Engineer: What is the target?

Analyst: It is a bacterial protein, the probable chemoreceptor glutamine deamidase CheD, or possibly one domain of it. The binder is a 65-residue helical minibinder.

Engineer: Here is the target sequence: MPIFIGVGEFGVSNRIGEVLKTMALGSCIAVIALAPQKGVAGLLHIQLPESSINPGLAADKPGMFADTGIPLLLQLLQQAGCSQKELTIKLAGAAQILDPNNTFSIGKRNYLATKKFLWANRLFPKPEDVGGNFSRTVVLTVGQEKVLLSCPSRGEWVF

And the starting binder: MKEKYRKMIEYLERMLEEGELPEDIEGALIYLISLAEKDKVTDEEFERSLREIKRAYEEYKRRNQ

Backbone model:
Amino acid sequence: MPIFIGVGEFGVSNRIGEVLKTMALGSCIAVIALAPQKGVAGLLHIQLPESSINPGLAADKPGMFADTGIPLLLQLLQQAGCSQKELTIKLAGAAQILDPNNTFSIGKRNYLATKKFLWANRLFPKPEDVGGNFSRTVVLTVGQEKVLLSCPSRGEWVF
Amino acid sequence: MKEKYRKMIEYLERMLEEGELPEDIEGALIYLISLAEKDKVTDEEFERSLREIKRAYEEYKRRNQ
Repeated sequence: MPIFIGVGEFGVSNRIGEVLKTMALGSCIAVIALAPQKGVAGLLHIQLPESSINPGLAADKPGMFADTGIPLLLQLLQQAGCSQKELTIKLAGAAQILDPNNTFSIGKRNYLATKKFLWANRLFPKPEDVGGNFSRTVVLTVGQEKVLLSCPSRGEWVF
Repeated sequence: MKEKYRKMIEYLERMLEEGELPEDIEGALIYLISLAEKDKVTDEEFERSLREIKRAYEEYKRRNQ
């Protein structure tokens, strides 16, 4: 049974074979942290780029924002025994589905903020599957390097 | 901020708290409210943005009926 990582949620697992899953990402971005040689993986589901947008929500659910959620994910990974050097970071999501006239650019803002705070921690995502105008469901399995993405109109693929 | 603008924000915040909104609709509303509270949108931009959010939500509902 998968562990579902909803909006503003995050988790780390050290159970090899355990599945972590988002629901369909639109403009939200998933931060995927993999340490297969340690048997550890983590997943963070960011909805908005910065906590100043809504400080009350940030206090209640800091994983909703890149600036507050990324440090918390990294803290859990460190507590699970992972050094930064052992992590492969992947990004998925940050699409533009809601905003056809590009009024909000939330996906783009989430992507740039996520990259900014990862770079501030000297983490450089590889690979990235971001942007476009379609949804992505993320499925990762602890102990594996490949991450499954799916979209109803596009099927399944790995990155 | 104008008084009607403040009442609109309070109404939207209550909708969010009662929330069964899809995550992209929720995120757009939270962001729009933030821009309005910081006087970073004109009344015209706010109204246009709200219409776009409502249109996207109605499309979501049709798709998921």

What does the site look like?

Analyst: It is mostly loops and helices. The target offers hydrophobic side chains, including L48, I53, I97, L98, F104 and I106, alongside polar ones such as S27, Q47 and R109. All structures and binding effects here are computed, not measured. Each variant is compared with the reference, the best design so far, beginning with the starting binder.

Engineer: Does S to F at position 49 improve binding?

Analyst: No, predicted binding is neither better nor worse. In helix 3, the serine rests against the target's F104. Phenylalanine also reaches T103, but the binder's L32 loses touch with F104, so gains and losses may cancel. The reference stays.

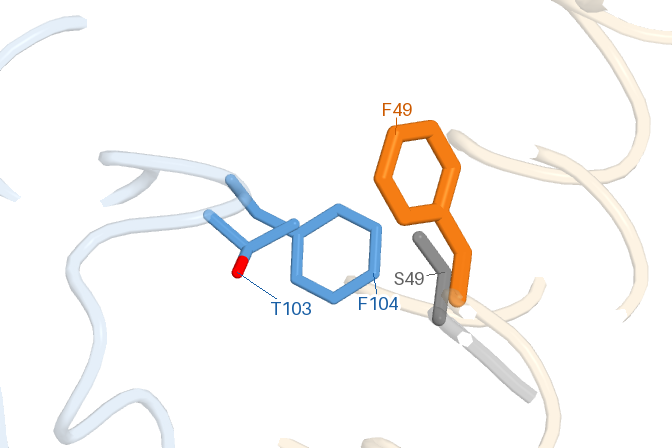
S to F at position 49 beside the target's T103 and F104, with the old side chain gray, the new one orange and target residues blue. These views use one predicted model apiece and draw its polar contacts as dashes; the description keeps to bonds found in a majority of the models.

Engineer: Would K to R at position 38, together with S to R at position 49, disrupt binding?

Analyst: Yes, the prediction is that binding suffers. In helix 2, K38 hydrogen-bonds to the backbone of the target's S52, whereas arginine finds no stable partner. R49 lies against the target's T103 and F104, but the binder's Y31 and L32 lose their packing with F104. Neither change can be blamed alone, and neither is kept.

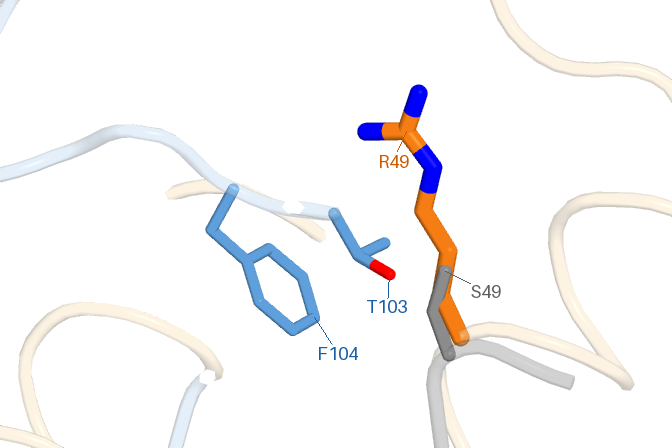
S to R at position 49, with the target's T103 and F104.

Engineer: Say whether E to D at position 13 raises binding.

Analyst: It doesn't; computed binding is flat. This helix 1 position has no lasting target contact with either acid, so shortening it probably matters little. The reference stands.

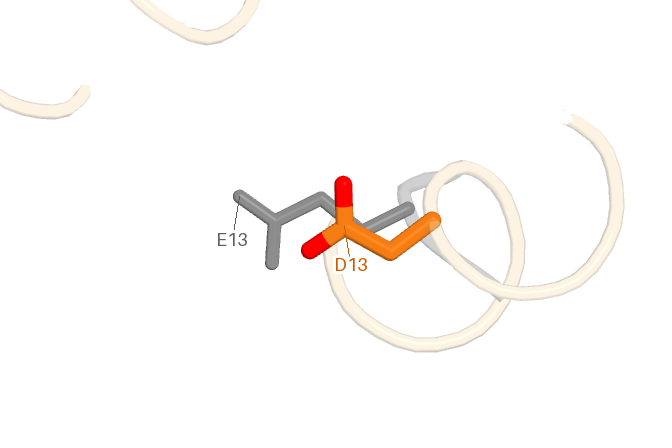
E to D at position 13, with no target residue near enough to show.

Engineer: Evaluate K to S at position 38: better binder, worse binder, or equivalent?

Analyst: A worse binder, as modelled. The hydrogen bond to the target's S52 backbone disappears, presumably because serine is too short, and the binder's L32 also comes off the target's F104. Lysine stays.

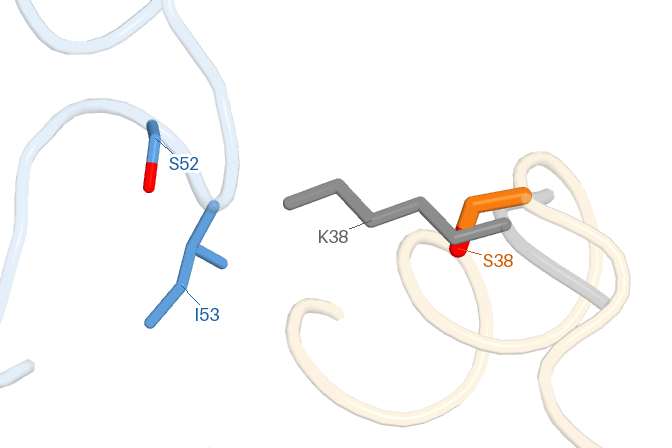
K to S at position 38, near the target's S52 and I53.

Engineer: Is I to D at position 30 likely to make the binder stickier?

Analyst: No, it is predicted to be far less sticky. From helix 2, the isoleucine nestles against the target's L48 and L57. With aspartate, no reliable bound arrangement emerges. Pressing a charge against leucines is probably costly, since they cannot replace the water it gives up. The change is dropped.

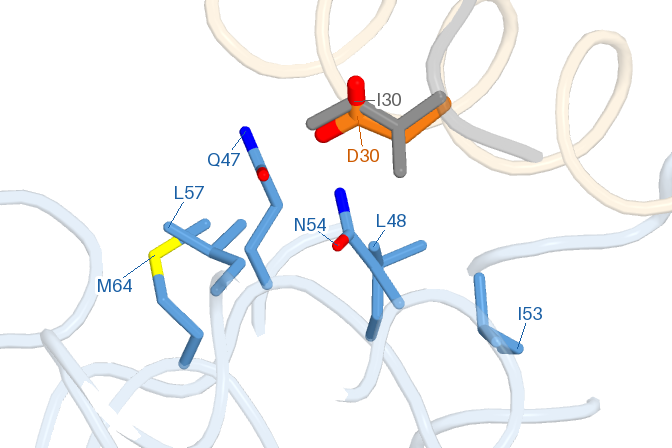
I to D at position 30, among target residues including L48, I53 and L57.

Engineer: Statement: I to M at both positions 30 and 53 would impair recognition of the target. True?

Analyst: True, recognition is expected to weaken. M30 still meets the target's L48 and L57, and M53 in helix 3 still meets its F104. However, the binder's Y31 and L32 lose F104, and its S34 loses a hydrogen bond to the target's I53 backbone. Flexible methionines may brace the interface less well than branched isoleucines, though their effects cannot be separated. Both isoleucines remain.

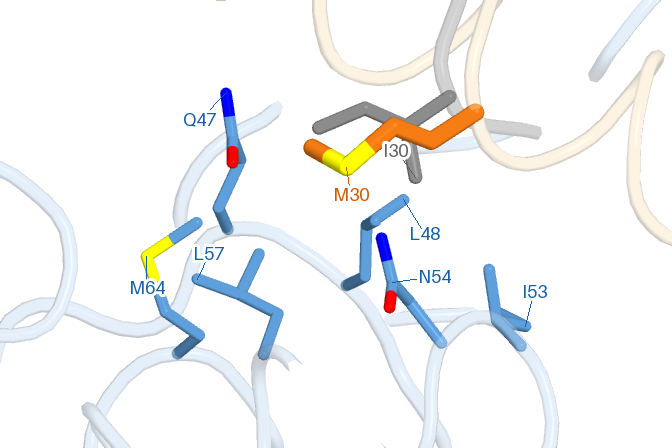
I to M at position 30, with target residues including L48, L57 and M64.

Engineer: Does E to D at position 26 represent an improvement?

Analyst: No, a predicted regression. Either acid at this helix 2 position hydrogen-bonds to the target's Q47, but the binder's A56 now loses contact with the target's L98. Keeping the bond with a shorter side chain may shift the binder. Glutamate is retained.

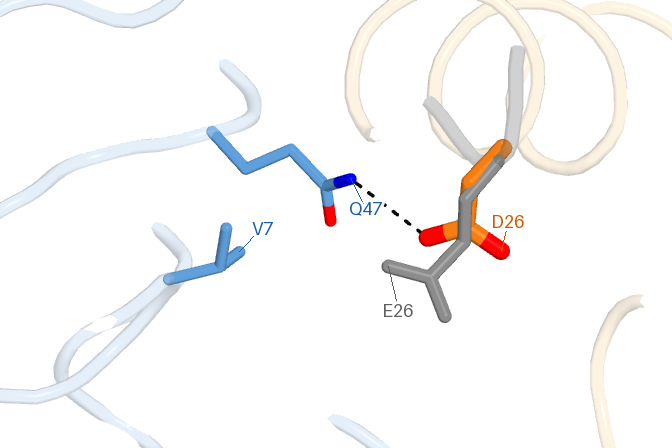
E to D at position 26, with the target's V7 and Q47.

Engineer: Would L to S at position 21 disrupt binding?

Analyst: No, it enhances predicted binding. Neither residue holds on to the target from this loop, so the effect seems indirect, perhaps through letting the helices settle differently. Helix 1 joins the interface: M8 meets the target's T103 and F104, and Y11 hydrogen-bonds to the backbone of its I97. The binder's E52 also ends its close approach to the target's like-charged D99. The binder gives up K38's bond to S52 and S49's contact with F104. This variant becomes the reference.

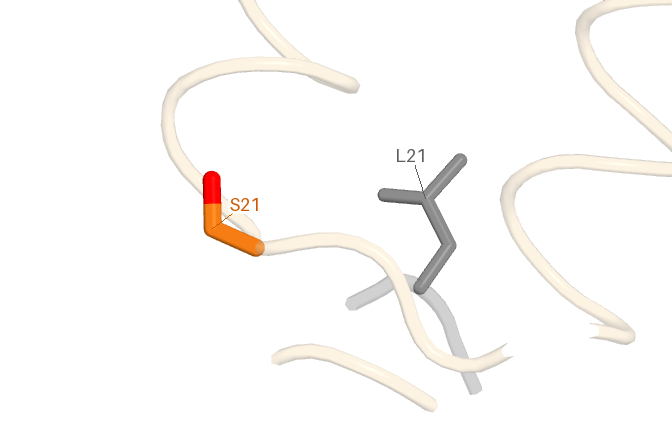
L to S at position 21, with the earlier binder superimposed on the variant's pose and no target residue close enough to draw.

Engineer: Say whether K to Y at position 38 raises binding.

Analyst: It doesn't; it lowers predicted binding sharply, leaving no dependable pose. The lysine now only grazes the target's S52, so a lost contact hardly explains this. Every replacement so far has fared worse, for reasons the contacts leave partly open. Lysine stays.

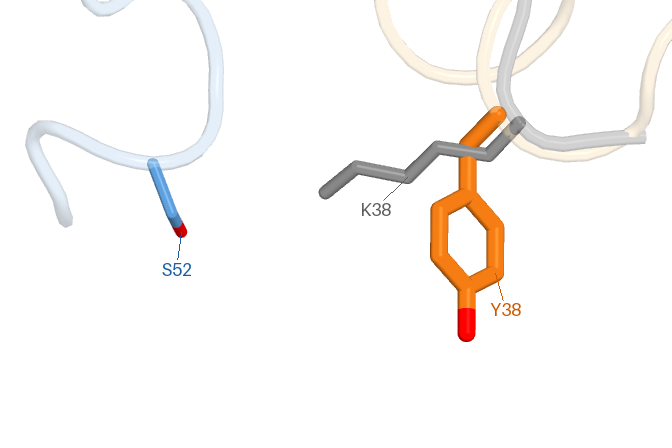
K to Y at position 38, beside the target's S52.

Engineer: How does E to D at position 23 rate: better, worse, or equivalent?

Analyst: Equivalent, by prediction. At the start of helix 2, both residues lean on the target's V7 and make a backbone hydrogen bond with its Q47. Neither interaction seems to need the longer side chain. The reference is unchanged.

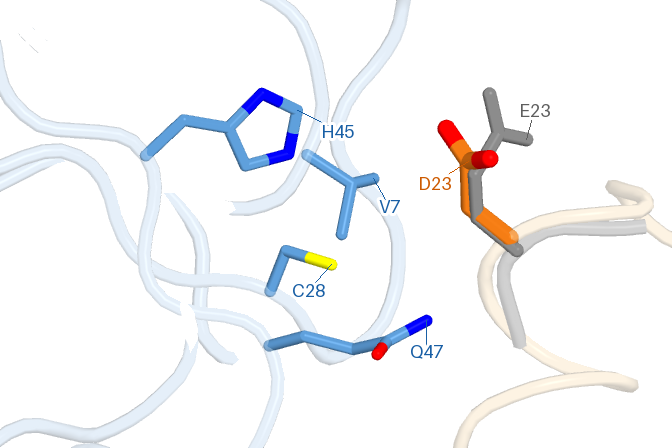
E to D at position 23, with the target's V7, C28, H45 and Q47.

Engineer: Are E to Q at position 20 and I to T at position 30 likely to make the binder stickier?

Analyst: No, the pair is expected to be much less sticky. In the loop, E20 lies against the target's I97 and L98, while glutamine keeps only L98. T30 still touches the target's L48, but the binder's E26 loses its bond to Q47. A smaller, more polar residue plausibly suits that leucine poorly, as with aspartate, though position 20 may share the blame. Both changes are discarded.

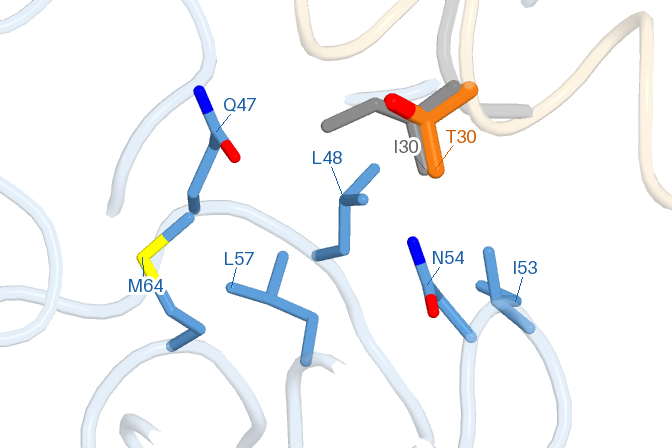
I to T at position 30, with target residues including Q47, L48 and L57.

Engineer: Statement: Y to W at position 11 would impair recognition. True?

Analyst: True, modelled recognition is impaired. From helix 1, tyrosine hydrogen-bonds to the backbone of the target's I97 and L98 and lies against L98, D99, T103 and F104. Tryptophan keeps the L98 bond but packs only with D99 and F104. The binder's M15 picks up L98, yet the larger ring may fit this loop awkwardly. The reference holds.

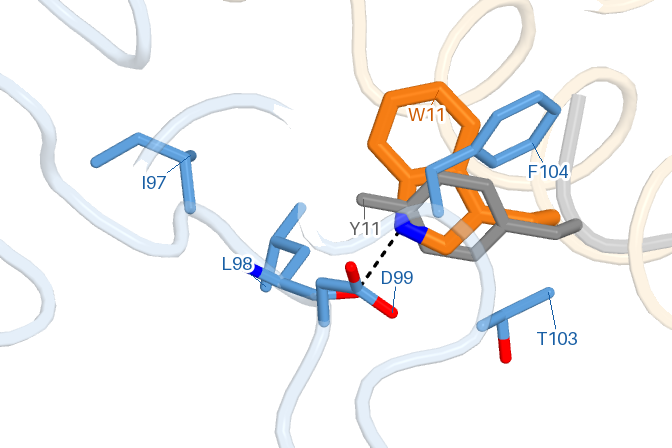
Y to W at position 11, with the target's I97, L98, D99, T103 and F104.

Engineer: Does Y to I at position 11, with A to K at position 56, improve binding?

Analyst: Yes, a predicted improvement. Isoleucine gives up the tyrosine's hydrogen bonds and touches just the target's T103 and F104, while the binder's L32 loses its hold on F104. Position 56, in helix 3, has no persistent target contact before or after. A compact hydrophobic residue may suit position 11, but the contacts don't explain the gain, and neither change is isolated. Both enter the reference.

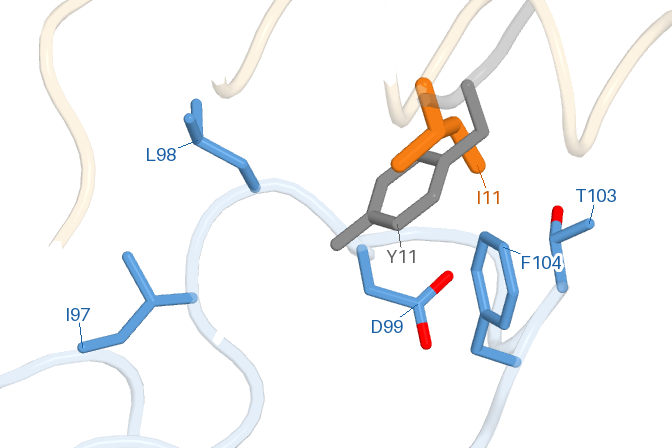
Y to I at position 11, with target residues including L98, T103 and F104.

Engineer: Would G to M at position 27 disrupt binding?

Analyst: Yes, severely, according to the prediction, and no credible complex emerges. This helix 2 glycine just brushes the target's Q47, L48 and I106. Having no side chain probably lets the helix lie close, where methionine would collide. Glycine stays.

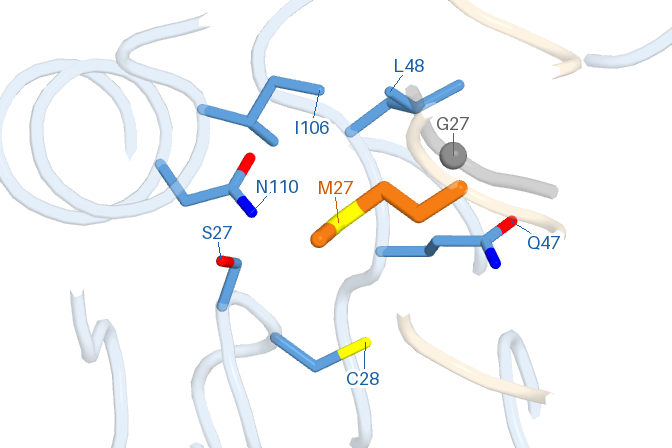
G to M at position 27, among target residues including Q47, L48 and I106.

Engineer: Say whether L to F at position 32 raises binding.

Analyst: It doesn't; computed binding falls. The helix 2 leucine only skims the target's F104, and phenylalanine makes fuller contact, so the contacts don't account for the decline. The ring might crowd the binder's own helices. Leucine is kept.

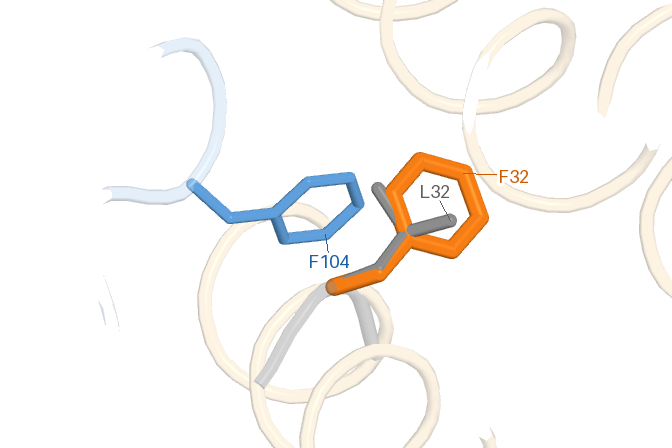
L to F at position 32, beside the target's F104.

Engineer: Evaluate M to E at position 8 plus D to E at position 24: better, worse, or equivalent?

Analyst: Far worse in the prediction, with no trustworthy pose. M8 in helix 1 covers the target's T103 and F104. D24 in helix 2 sits against the target's G26 and hydrogen-bonds to both the side chain and backbone of S27. A charge beside F104 could hurt, as could an acid too long for those bonds. Their shares are unknown, and neither is carried forward.

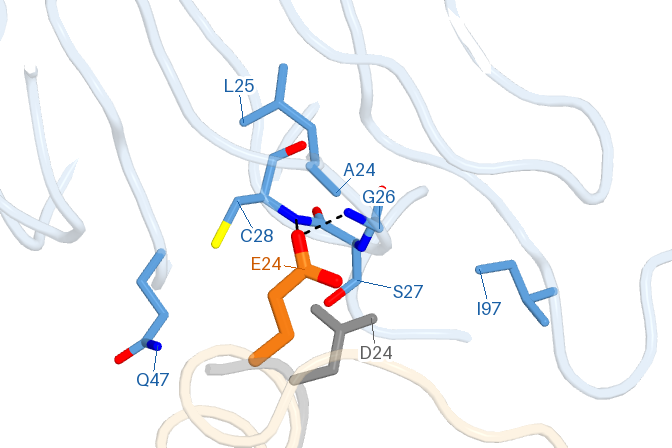
D to E at position 24, with target residues including G26, S27 and I97.

Engineer: Is A to Y at position 28 likely to make the binder stickier?

Analyst: Yes, it is predicted to be stickier. The helix 2 alanine touches only the target's F104. Tyrosine spreads across I97, F104 and I106 and hydrogen-bonds to the I97 backbone, apparently filling spare hydrophobic space while finding a polar partner. The binder's D24, Y31 and L32 also gain contact with the target's I97, I106 and F104, respectively. This is the new reference.

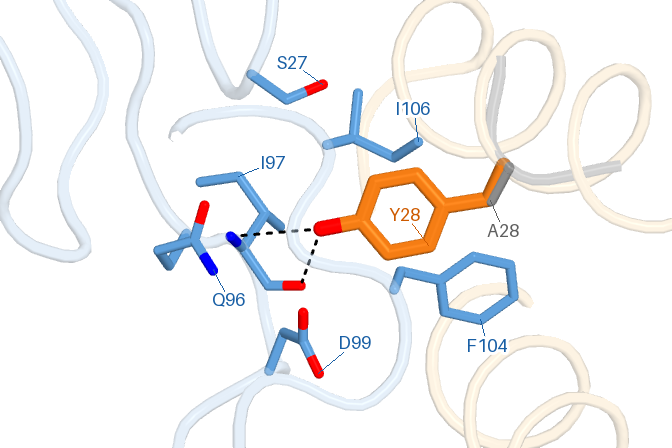
A to Y at position 28, with target residues including I97, F104 and I106.

Engineer: Statement: E to K at position 23 would impair recognition. True?

Analyst: True, predicted recognition declines. Lysine preserves the contact with the target's V7 and the backbone bond with Q47, but the binder's D24 and Y28 both lose packing against the target's I97. Since aspartate was tolerated, charge may matter more than length here. Glutamate stays.

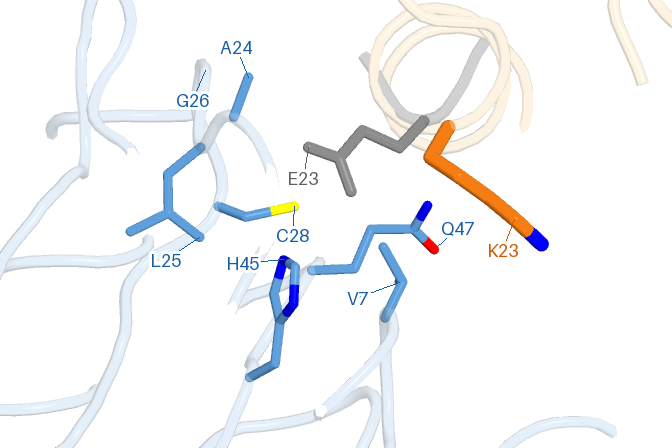
E to K at position 23, with target residues including V7, H45 and Q47.

Engineer: Which design comes out best overall?

Analyst: The one with Y to I at position 11, L to S at 21, A to Y at 28 and A to K at 56. It is predicted to bind far better than the start, with a confidently modelled interface.

Its sequence is: MKEKYRKMIEILERMLEEGESPEDIEGYLIYLISLAEKDKVTDEEFERSLREIKRKYEEYKRRNQ

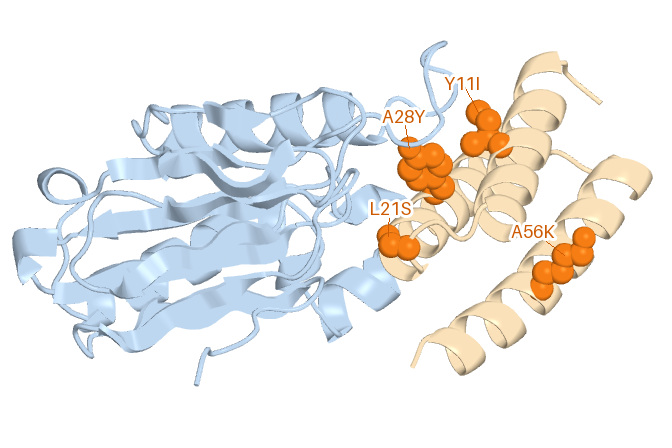
The final complex, with the target pale blue, the binder pale orange and side chains that differ from the start as orange spheres.

Engineer: What does this target want from a binder?

Analyst: The predictions favor hydrophobic cover around the target's F104, supplied by the binder's M8, I11, L12, Y28, Y31 and L32, with M15, E18 and E20 lying against L98. Helix 2 carries much of the interface. It does best with tyrosine at 28 reaching the target's I97, isoleucine at 30 against L48, and glycine at 27 where room looks scarce.

The favored polar contacts pair the binder's D24 with the target's S27, E26 with Q47, Y31 with R109, and S34 with the I53 backbone. The predictions also prefer an acid at 23, lysine at 38 and serine over leucine at 21, although that loop residue makes no direct contact.

They argue against charge at 30, lysine at 23, a shorter acid at 26, and extra bulk at 11, 27, 32 or 38. A large ring pays off at 28, where there appears to be space, but added contact alone does not guarantee better predicted binding.